# Mutating a minibinder against Enterococcus deoxyribose-phosphate aldolase

The target is deoxyribose-phosphate aldolase from Enterococcus.

Target sequence: MTQFKDMLSFRFLQAGLTDWLLKDTITEFKTLGVQEVIVLPSDLRRAKQLTDGSEIQVGCAVDFPLAQGTIAKKAFEIGHSFMDGADFLEVWLPAALLVEKERTADLAELMETSRSLALSGGEIRWAVNTSLMNELTKIQVAQRLKAWDWPSITLGQQLTVSDALHDVSIFALDGGPQLTIQVNTAASVTDQKSLVDLLQAGAAKIGVPFTESALLLNE

Starting binder: SVSREKVEQIVNRGAVLYMAEALKSKKEVIEFARQDLGDYFDEELVKELVKEVFPKYGLDPDKN

A model of the two together, with the target as the first chain:
């Protein structure tokens, strides 16, 4: 699995994640050269402590999974997560915030505030749950990203491989040449064909759930 | 326009696809980048980035 490790984002986004499981998994990830993990806000300080002294980047999911928090709630969570030491944030947005004309001021406010909060050196990666969108909405979101010349987007929360390929293809086609795409899928890290297909379709990074079976650790 | 960082990301994807044997040569990595970039393709930049990226994966950028 070494050829894919720089393209994988390991997602620890389940509720009730135990301290021993987090510690055990991150300990093994250090020996395997894993580049990136993402956790929920209440696990962030612990994950940073556990990765101390390694090159593992630790991200935090903001307003996950519903993306229905107010602009103020998102902004507070963004600021606090950077204060807790996140190397990057994955900030979840509803499609309406991106495509509805009456939401343009709200989006601009969030973007400006987030840029200010990130000046301490943190990266913000915007995310949309494409499983909640019909085809027209996916195209409209992608076209908005192109119009704003957005550098990146993260798609879906835990898509089937088929849905991940479909959504990557839409955003690769319509999202403009600058757009860097991450897609989050239920695919196993041992499913090389699916990972190859996603990279060929336009995904630059693939989010996968971590596994207690230690499939990556046994390879 | 397309940033250097985006082109590097594409070359990284090509390198991983080459290691997975989905692309068979350095020439195919460059062609992959050309197809992905379309009108924004800059051959000299892509070749430069192959030289920077391939060693990260233990690949010889001058081979093939």
């Amino acid at each position: 699995m070494t050829q894919f490790k720089d393209m994988l984002s390991f997602r620890f986004l389940q509720a009730g994640l135990t301290d021993w499981l987090l510690k055990d998994t991150i300990t093994e990830f250090k020996t395997l050269g894993v580049q990136e993990v993402i956790v929920l806000p209440s696990d962030l300080r612990r994950a940073k402590q556990l990765t101390d002294g390694s090159e593992i980047q630790v991200g935090c999911a903001v307003d996950f999974p519903l993306a229905q928090g107010t602009i103020a709630k998102k902004a507070f969570e963004i600021g606090h997560s950077f204060m807790d030491g996140a190397d990057f944030l994955e900030v979840w947005l509803p499609a309406a915030l991106l495509v509805e004309k009456e939401r343009t001021a709200d989006l601009a406010e969030l973007m400006e505030t987030s840029r200010s909060l990130a000046l301490s050196g943190g990266e913000i990666r915007w995310a949309v749950n494409t499983s909640l969108m019909n085809e027209l909405t996916k195209i409209q979101v992608a076209q908005r990203l192109k119009a704003w010349d957005w550098p990146s987007i993260t798609l879906g929360q835990q898509l089937t491989v088929s849905d991940a390929l479909h959504d990557v293809s839409i955003f690769a086609l319509d999202g403009g040449p600058q757009l860097t795409i991450q897609v989050n899928t239920a695919a196993s890290v041992t499913d090389q064909k699916s990972l190859v297909d996603l990279l060929q379709a336009g995904a630059a990074k693939i989010g996968v759930p971590f596994t207690e079976s230690a499939l990556l650790l046994n390879e | 326009s397309v940033s250097r960082e985006k082109v590097e990301q594409i070359v990284n994807r090509g390198a991983v696809l080459y290691m997975a044997e989905a692309l068979k040569s350095k020439k195919e990595v460059i062609e992959f980048a050309r197809q992905d970039l379309g009108d924004y393709f800059d051959e000299e930049l892509v070749k430069e980035l192959v030289k920077e990226v391939f060693p990260k994966y233990g690949l010889d950028p001058d081979k093939n």

Every structure and outcome below comes from computation, and none has been measured.

1. R13M is predicted to impair binding severely. In the starting design, R13 sits in the binder's first helix, where it hydrogen bonds to the backbone of target L199 and A203 and lies against G202 and A204. With methionine there, the binder cannot be placed reliably on the target. Methionine is long and flexible but lacks arginine's hydrogen bond donors, a loss this design apparently cannot absorb. The starting design remains the running best.

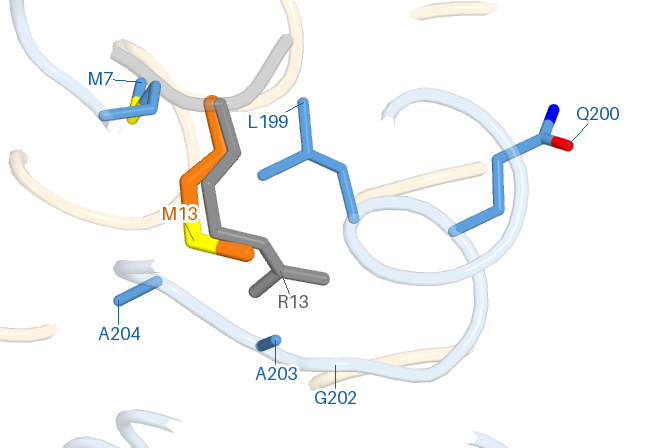
R13M with the old side chain in gray, the new one in orange, and target residues including M7, L199, G202 and A204 in blue. In every panel, a dashed line is a polar contact in that particular model; only those that persist from model to model count as bonds in the text.

2. With N12Q, predicted affinity is higher. This first-helix position only grazes target M7, whether it holds asparagine or the slightly longer glutamine. The differences appear farther along the helix, where binder A20 gains packing against target F4 and binder V16 loses its contact with target Q3. A small shift in how the helix sits may be responsible, since the mutated residue's own contacts do not explain the gain. N12Q is carried forward.

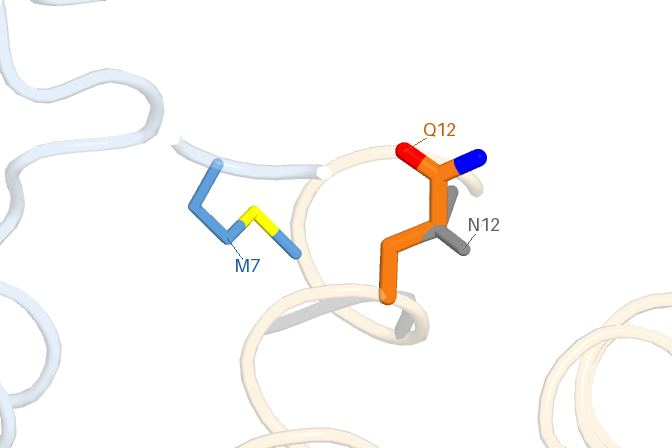
N12Q beside target M7.

3. M19N+A20I is strongly disfavored by the calculation. Near the end of the first helix, binder M19 rests on target Q3, while binder A20 touches target F4 and makes a backbone hydrogen bond to target Q192. The mutant has no dependable binding mode. Asparagine may be too short and polar to replace methionine, or branched isoleucine too bulky for the space alanine fills, but the two effects cannot be separated. Neither mutation is kept.

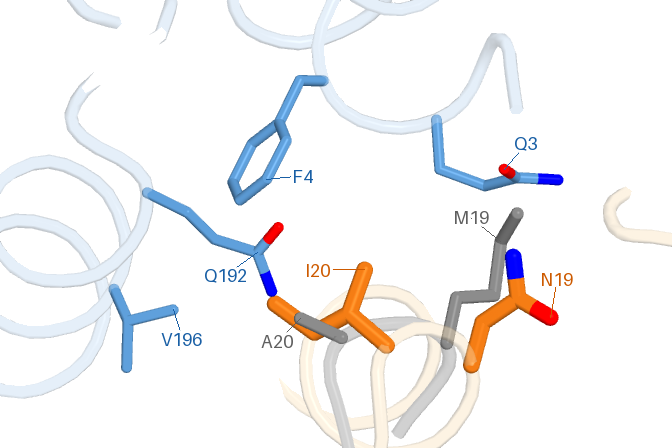
M19N+A20I with target Q3, F4, Q192 and V196.

4. K6T+A22W makes the modelled interface deteriorate sharply. Binder K6, early in the first helix, lies along target Q178 and hydrogen bonds to the backbone of L179. Binder A22, in the loop after that helix, contacts target V196. Threonine probably cannot match lysine's reach, and tryptophan may crowd the target helix. Either could account for the mutant's uncertain placement, and both are dropped.

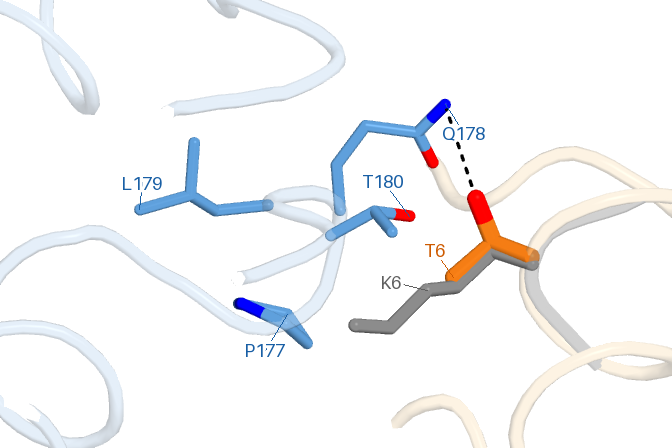
K6T with target residues P177 to T180.

5. R13M, now in the presence of Q12, again gives much lower predicted affinity. The arginine's hydrogen bonds to the backbone of target L199 and A203 are given up, and once more no convincing complex emerges. Whatever N12Q contributes, it is not enough to offset this replacement.

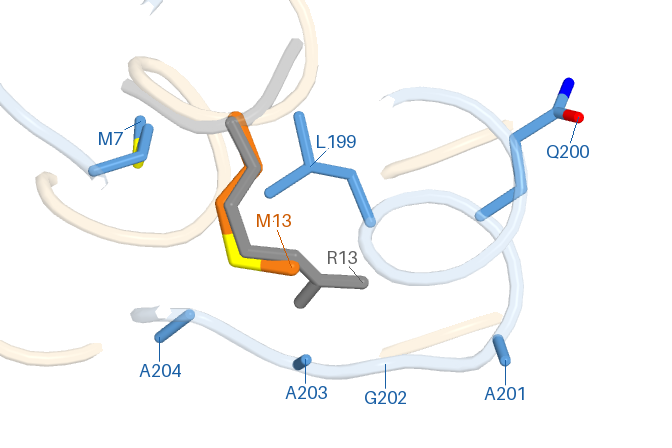
R13M with target M7 and residues L199 to A204.

6. K6R is computed to be unfavorable. Lysine's contacts with target Q178 and L179 disappear as the binder adopts a different pose, in which R6 merely brushes target E112, T113, S116 and L117. Arginine preserves the positive charge, so its greater length or its broad, flat tip may be what fits poorly in this design. The running best still carries only N12Q.

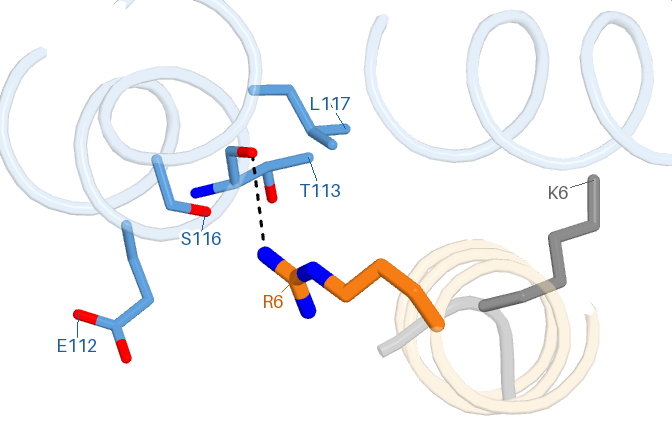
K6R near target E112, T113, S116 and L117, with the old binder laid onto the new pose.

7. D62E leaves predicted affinity essentially unchanged. The position lies in a loop near the binder's C terminus, and neither aspartate nor glutamate makes a lasting contact with the target. Lengthening an acidic side chain away from the interface would be expected to matter little. D62 stays.

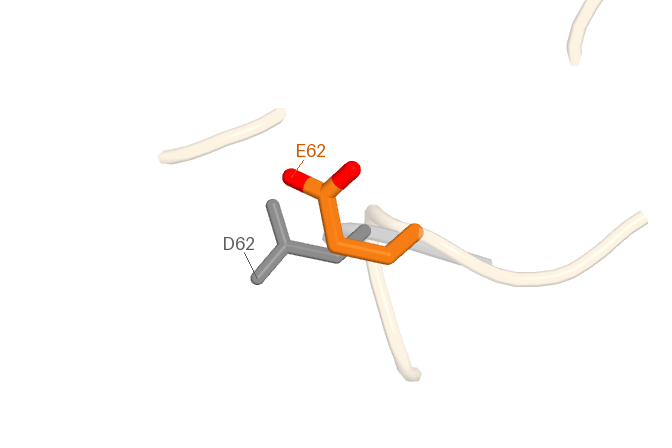
D62E, with no target residue close enough to draw.

8. The calculation heavily disfavors R13E. Arginine can donate hydrogen bonds to backbone carbonyls at target L199 and A203, where a helix ends and turns into a loop. Charged glutamate cannot donate them, and it may be repelled by the partial negative charges on those oxygens. The mutant finds no reliable pose and is discarded.

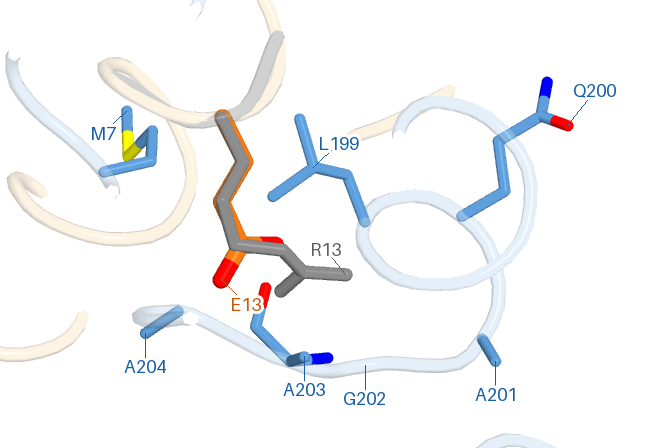
R13E laid onto the earlier design's pose, with target M7 and residues L199 to A204.

9. Predicted affinity is far lower with L17Y. Binder L17, in the first helix, nestles against V196, L199 and Q200 on one face of a target helix. In the mutant the binder moves, and Y17 meets target A72 and E109 instead. The original patch seems to suit a compact aliphatic side chain better than a long, rigid ring tipped with a hydroxyl. Leucine is retained.

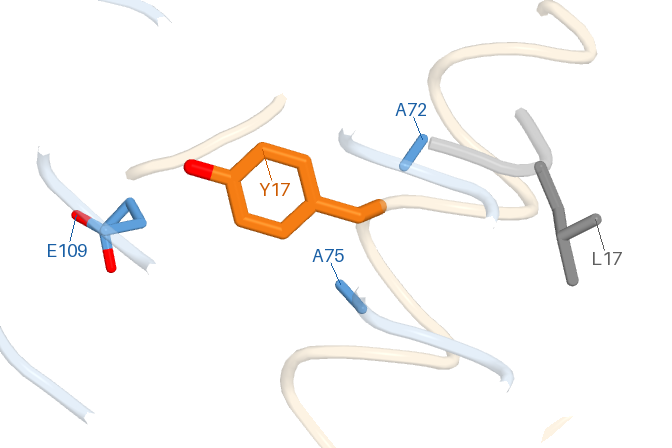
L17Y near target A72, A75 and E109, with the old binder laid onto the new pose.

10. D36Q is predicted to improve binding. Aspartate at this position in the binder's second helix has no consistent target partner, whereas glutamine hydrogen bonds to the backbone of target Q200. Its extra reach and its amide donor plausibly make that bond possible. Elsewhere, binder K6 trades its bond to target L179 for bonds to T180 and the backbone of P151. Binder R13 gains packing against target A203, and binder Q9 loses contact with target A204. The running best becomes N12Q+D36Q.

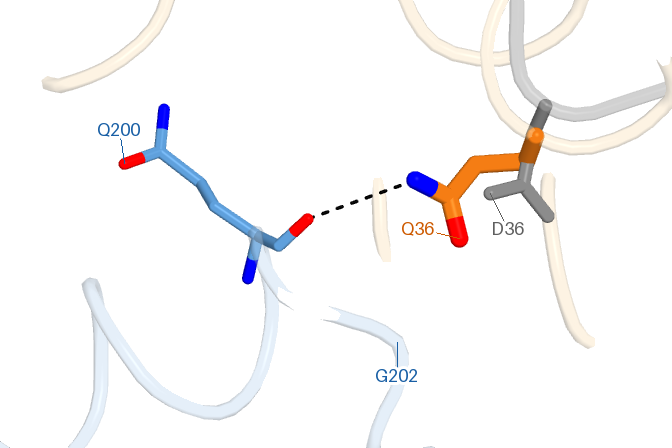
D36Q with target Q200 and G202.

11. With R13S+L17W, the modelled interface deteriorates greatly. In the running best, R13 now hydrogen bonds to the backbone of target L199 and G202, and binder L17 still covers target V196, L199 and Q200. Serine is probably too short to fill arginine's place, while tryptophan may be too large, as tyrosine seemed to be. The mutant's placement is too uncertain to show which matters more, and neither mutation is adopted.

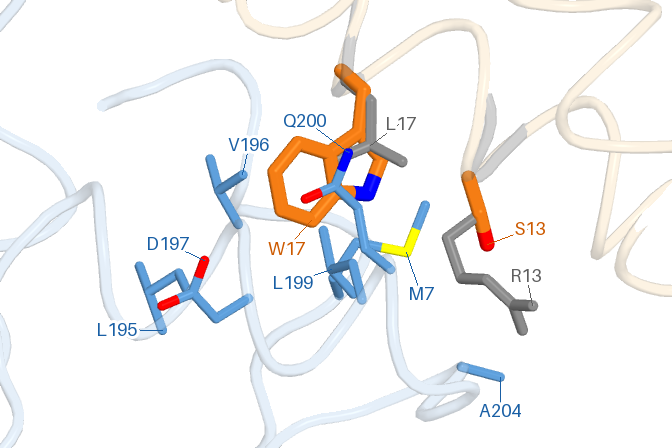
R13S+L17W laid onto the earlier design's pose, with target residues including M7, V196, L199, Q200 and A204.

12. R13F is computed to be highly unfavorable. It removes a side chain that both hydrogen bonds to the target and fits against its L199, G202 and A203, and no well-defined complex results. Phenylalanine offers ample nonpolar surface, but its stiff ring may be unable to follow this turn of the target backbone. The running best is unchanged.

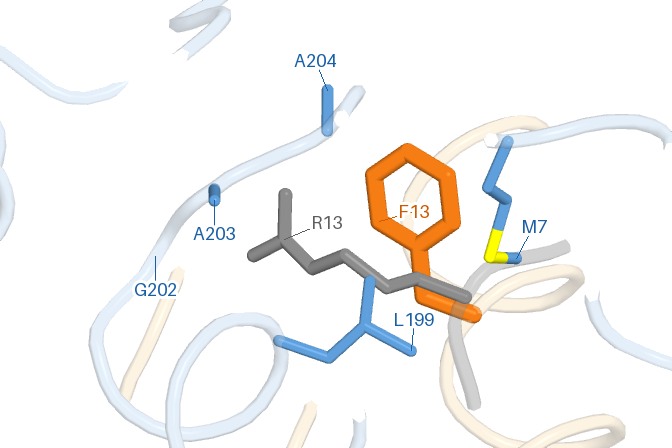
R13F with target M7, L199, G202, A203 and A204.

13. K6R, this time in the design carrying Q36, is predicted to impair binding greatly. Here lysine lies against target P151 and Q178 and hydrogen bonds to T180 and the P151 backbone. With arginine, the binder again changes pose, leaving R6 against target L117. The larger charged group may not fit the arrangement that lysine uses, and the mutation is not kept.

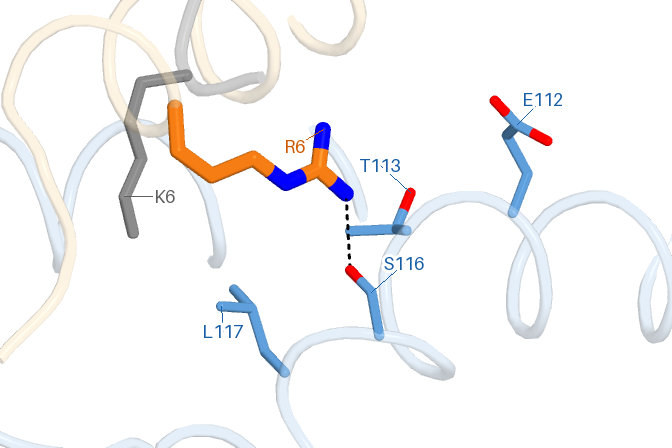
K6R beside target E112, T113, S116 and L117, with the old binder superimposed on the new pose.

14. For K6R+Y18F, predicted affinity is much lower. Binder Y18, in the first helix, has no regular contact with the target in the running best. The mutant binds in a different pose, with R6 on target L117 and F18 against target K73 and F76. Since K6R alone already displaces the binder, the result says little about Y18F, except that removing the hydroxyl brings no rescue. Both mutations are set aside.

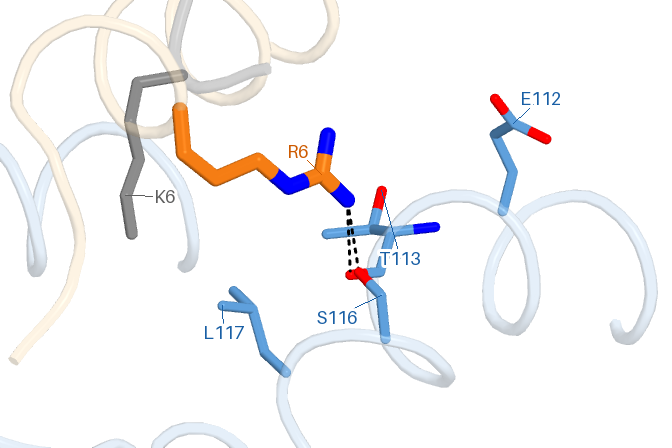
K6R with target E112, T113, S116 and L117, the old binder being laid onto the new pose.

15. K6R+R13M is favored by the calculation. R6 gives up lysine's bonds to target P151 and T180, but hydrogen bonds to the backbone of P177 and L179 while lying along Q178. Binder M13 replaces arginine's backbone bonds with packing against target M7, G202 and A204, a largely nonpolar surface that should suit a flexible, hydrophobic side chain. Binder Q9 also gains packing against target T180 and A204, and binder V16 against target L199. Each mutation was disfavored singly, so together they may let the first helix settle in a way that neither allows alone. However, R13M was never tried alone with Q36 present, so its need for R6 is unproven. Both join the running best.

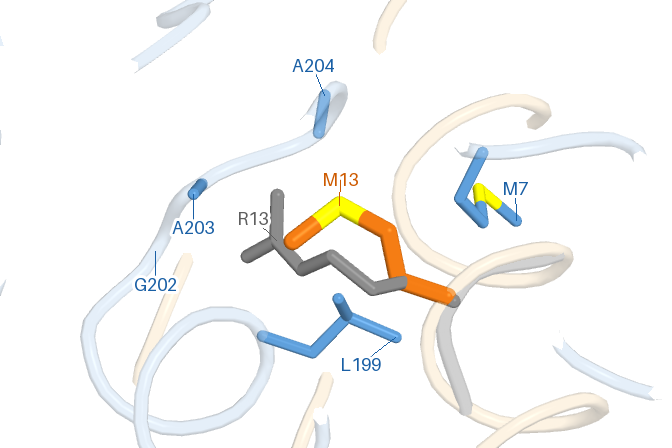
R13M with target M7, L199, G202, A203 and A204.

16. R6Q lowers predicted affinity. Glutamine still lies against target Q178 and hydrogen bonds to its backbone, but the bonds to target P177 and L179 are lost, as is the packing of binder Q9 against target T180. The shorter, neutral amide probably cannot span this loop as arginine does. R6 stays.

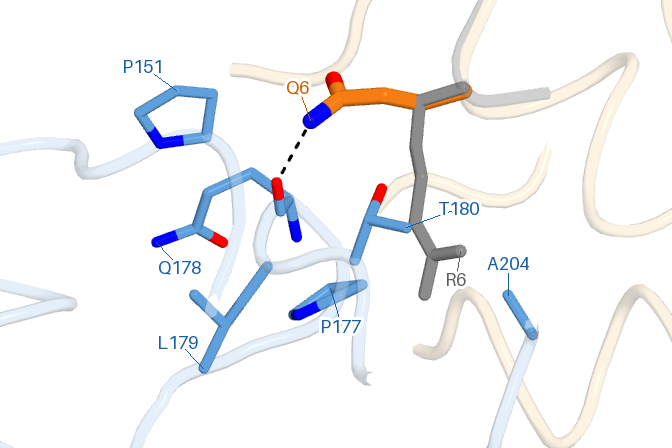
R6Q with target P151, residues P177 to T180, and A204.

The best design overall is mutant 15, which carries K6R+N12Q+R13M+D36Q. Its predicted binding is far better than that of the starting design, and its interface is modelled with confidence.

Final binder: SVSRERVEQIVQMGAVLYMAEALKSKKEVIEFARQQLGDYFDEELVKELVKEVFPKYGLDPDKN

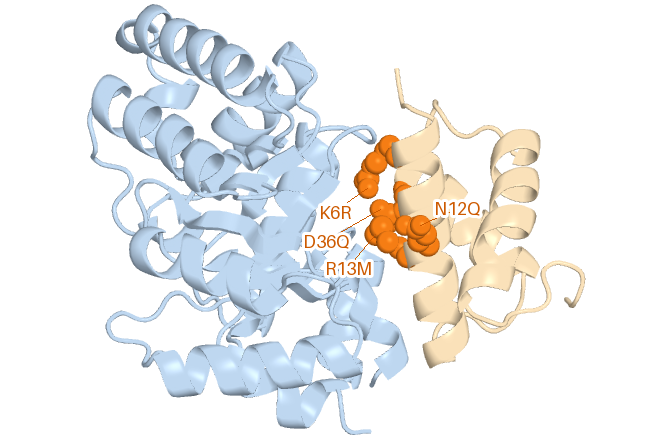
The whole final complex, with the target in pale blue, the binder in pale orange, and side chains that differ from the start as orange spheres.

Against this target, the predictions favor a binder helix with a nonpolar face, flanked by hydrogen bonds to exposed target backbone. On that face, binder M13 meets target M7, G202 and A204, binder V16 meets target Q3, F4, M7 and L199, and binder L17 meets target V196, L199 and Q200. Binder M19 and the small A20 and A22 extend the contact, although these three were changed only in double mutants. Binder V2 and Y40 add packing against target P177, and binder F32 against target Q200.

At the polar positions, the predictions favor long side chains that donate hydrogen bonds: binder R6 for the backbone of target P177 and L179, and binder Q36 for the backbone of target Q200. Binder Q9 adds a bond to target T180, and glutamine is preferred over asparagine at binder position 12 despite making little contact. Binder positions 6 and 13 are best chosen together, since R6 with M13 is favored over K6 with R13, while the mixed pairs were disfavored wherever they were tried. The predictions argue against large aromatic residues at binder position 17, glutamate or phenylalanine at 13, and a shorter, neutral side chain at 6.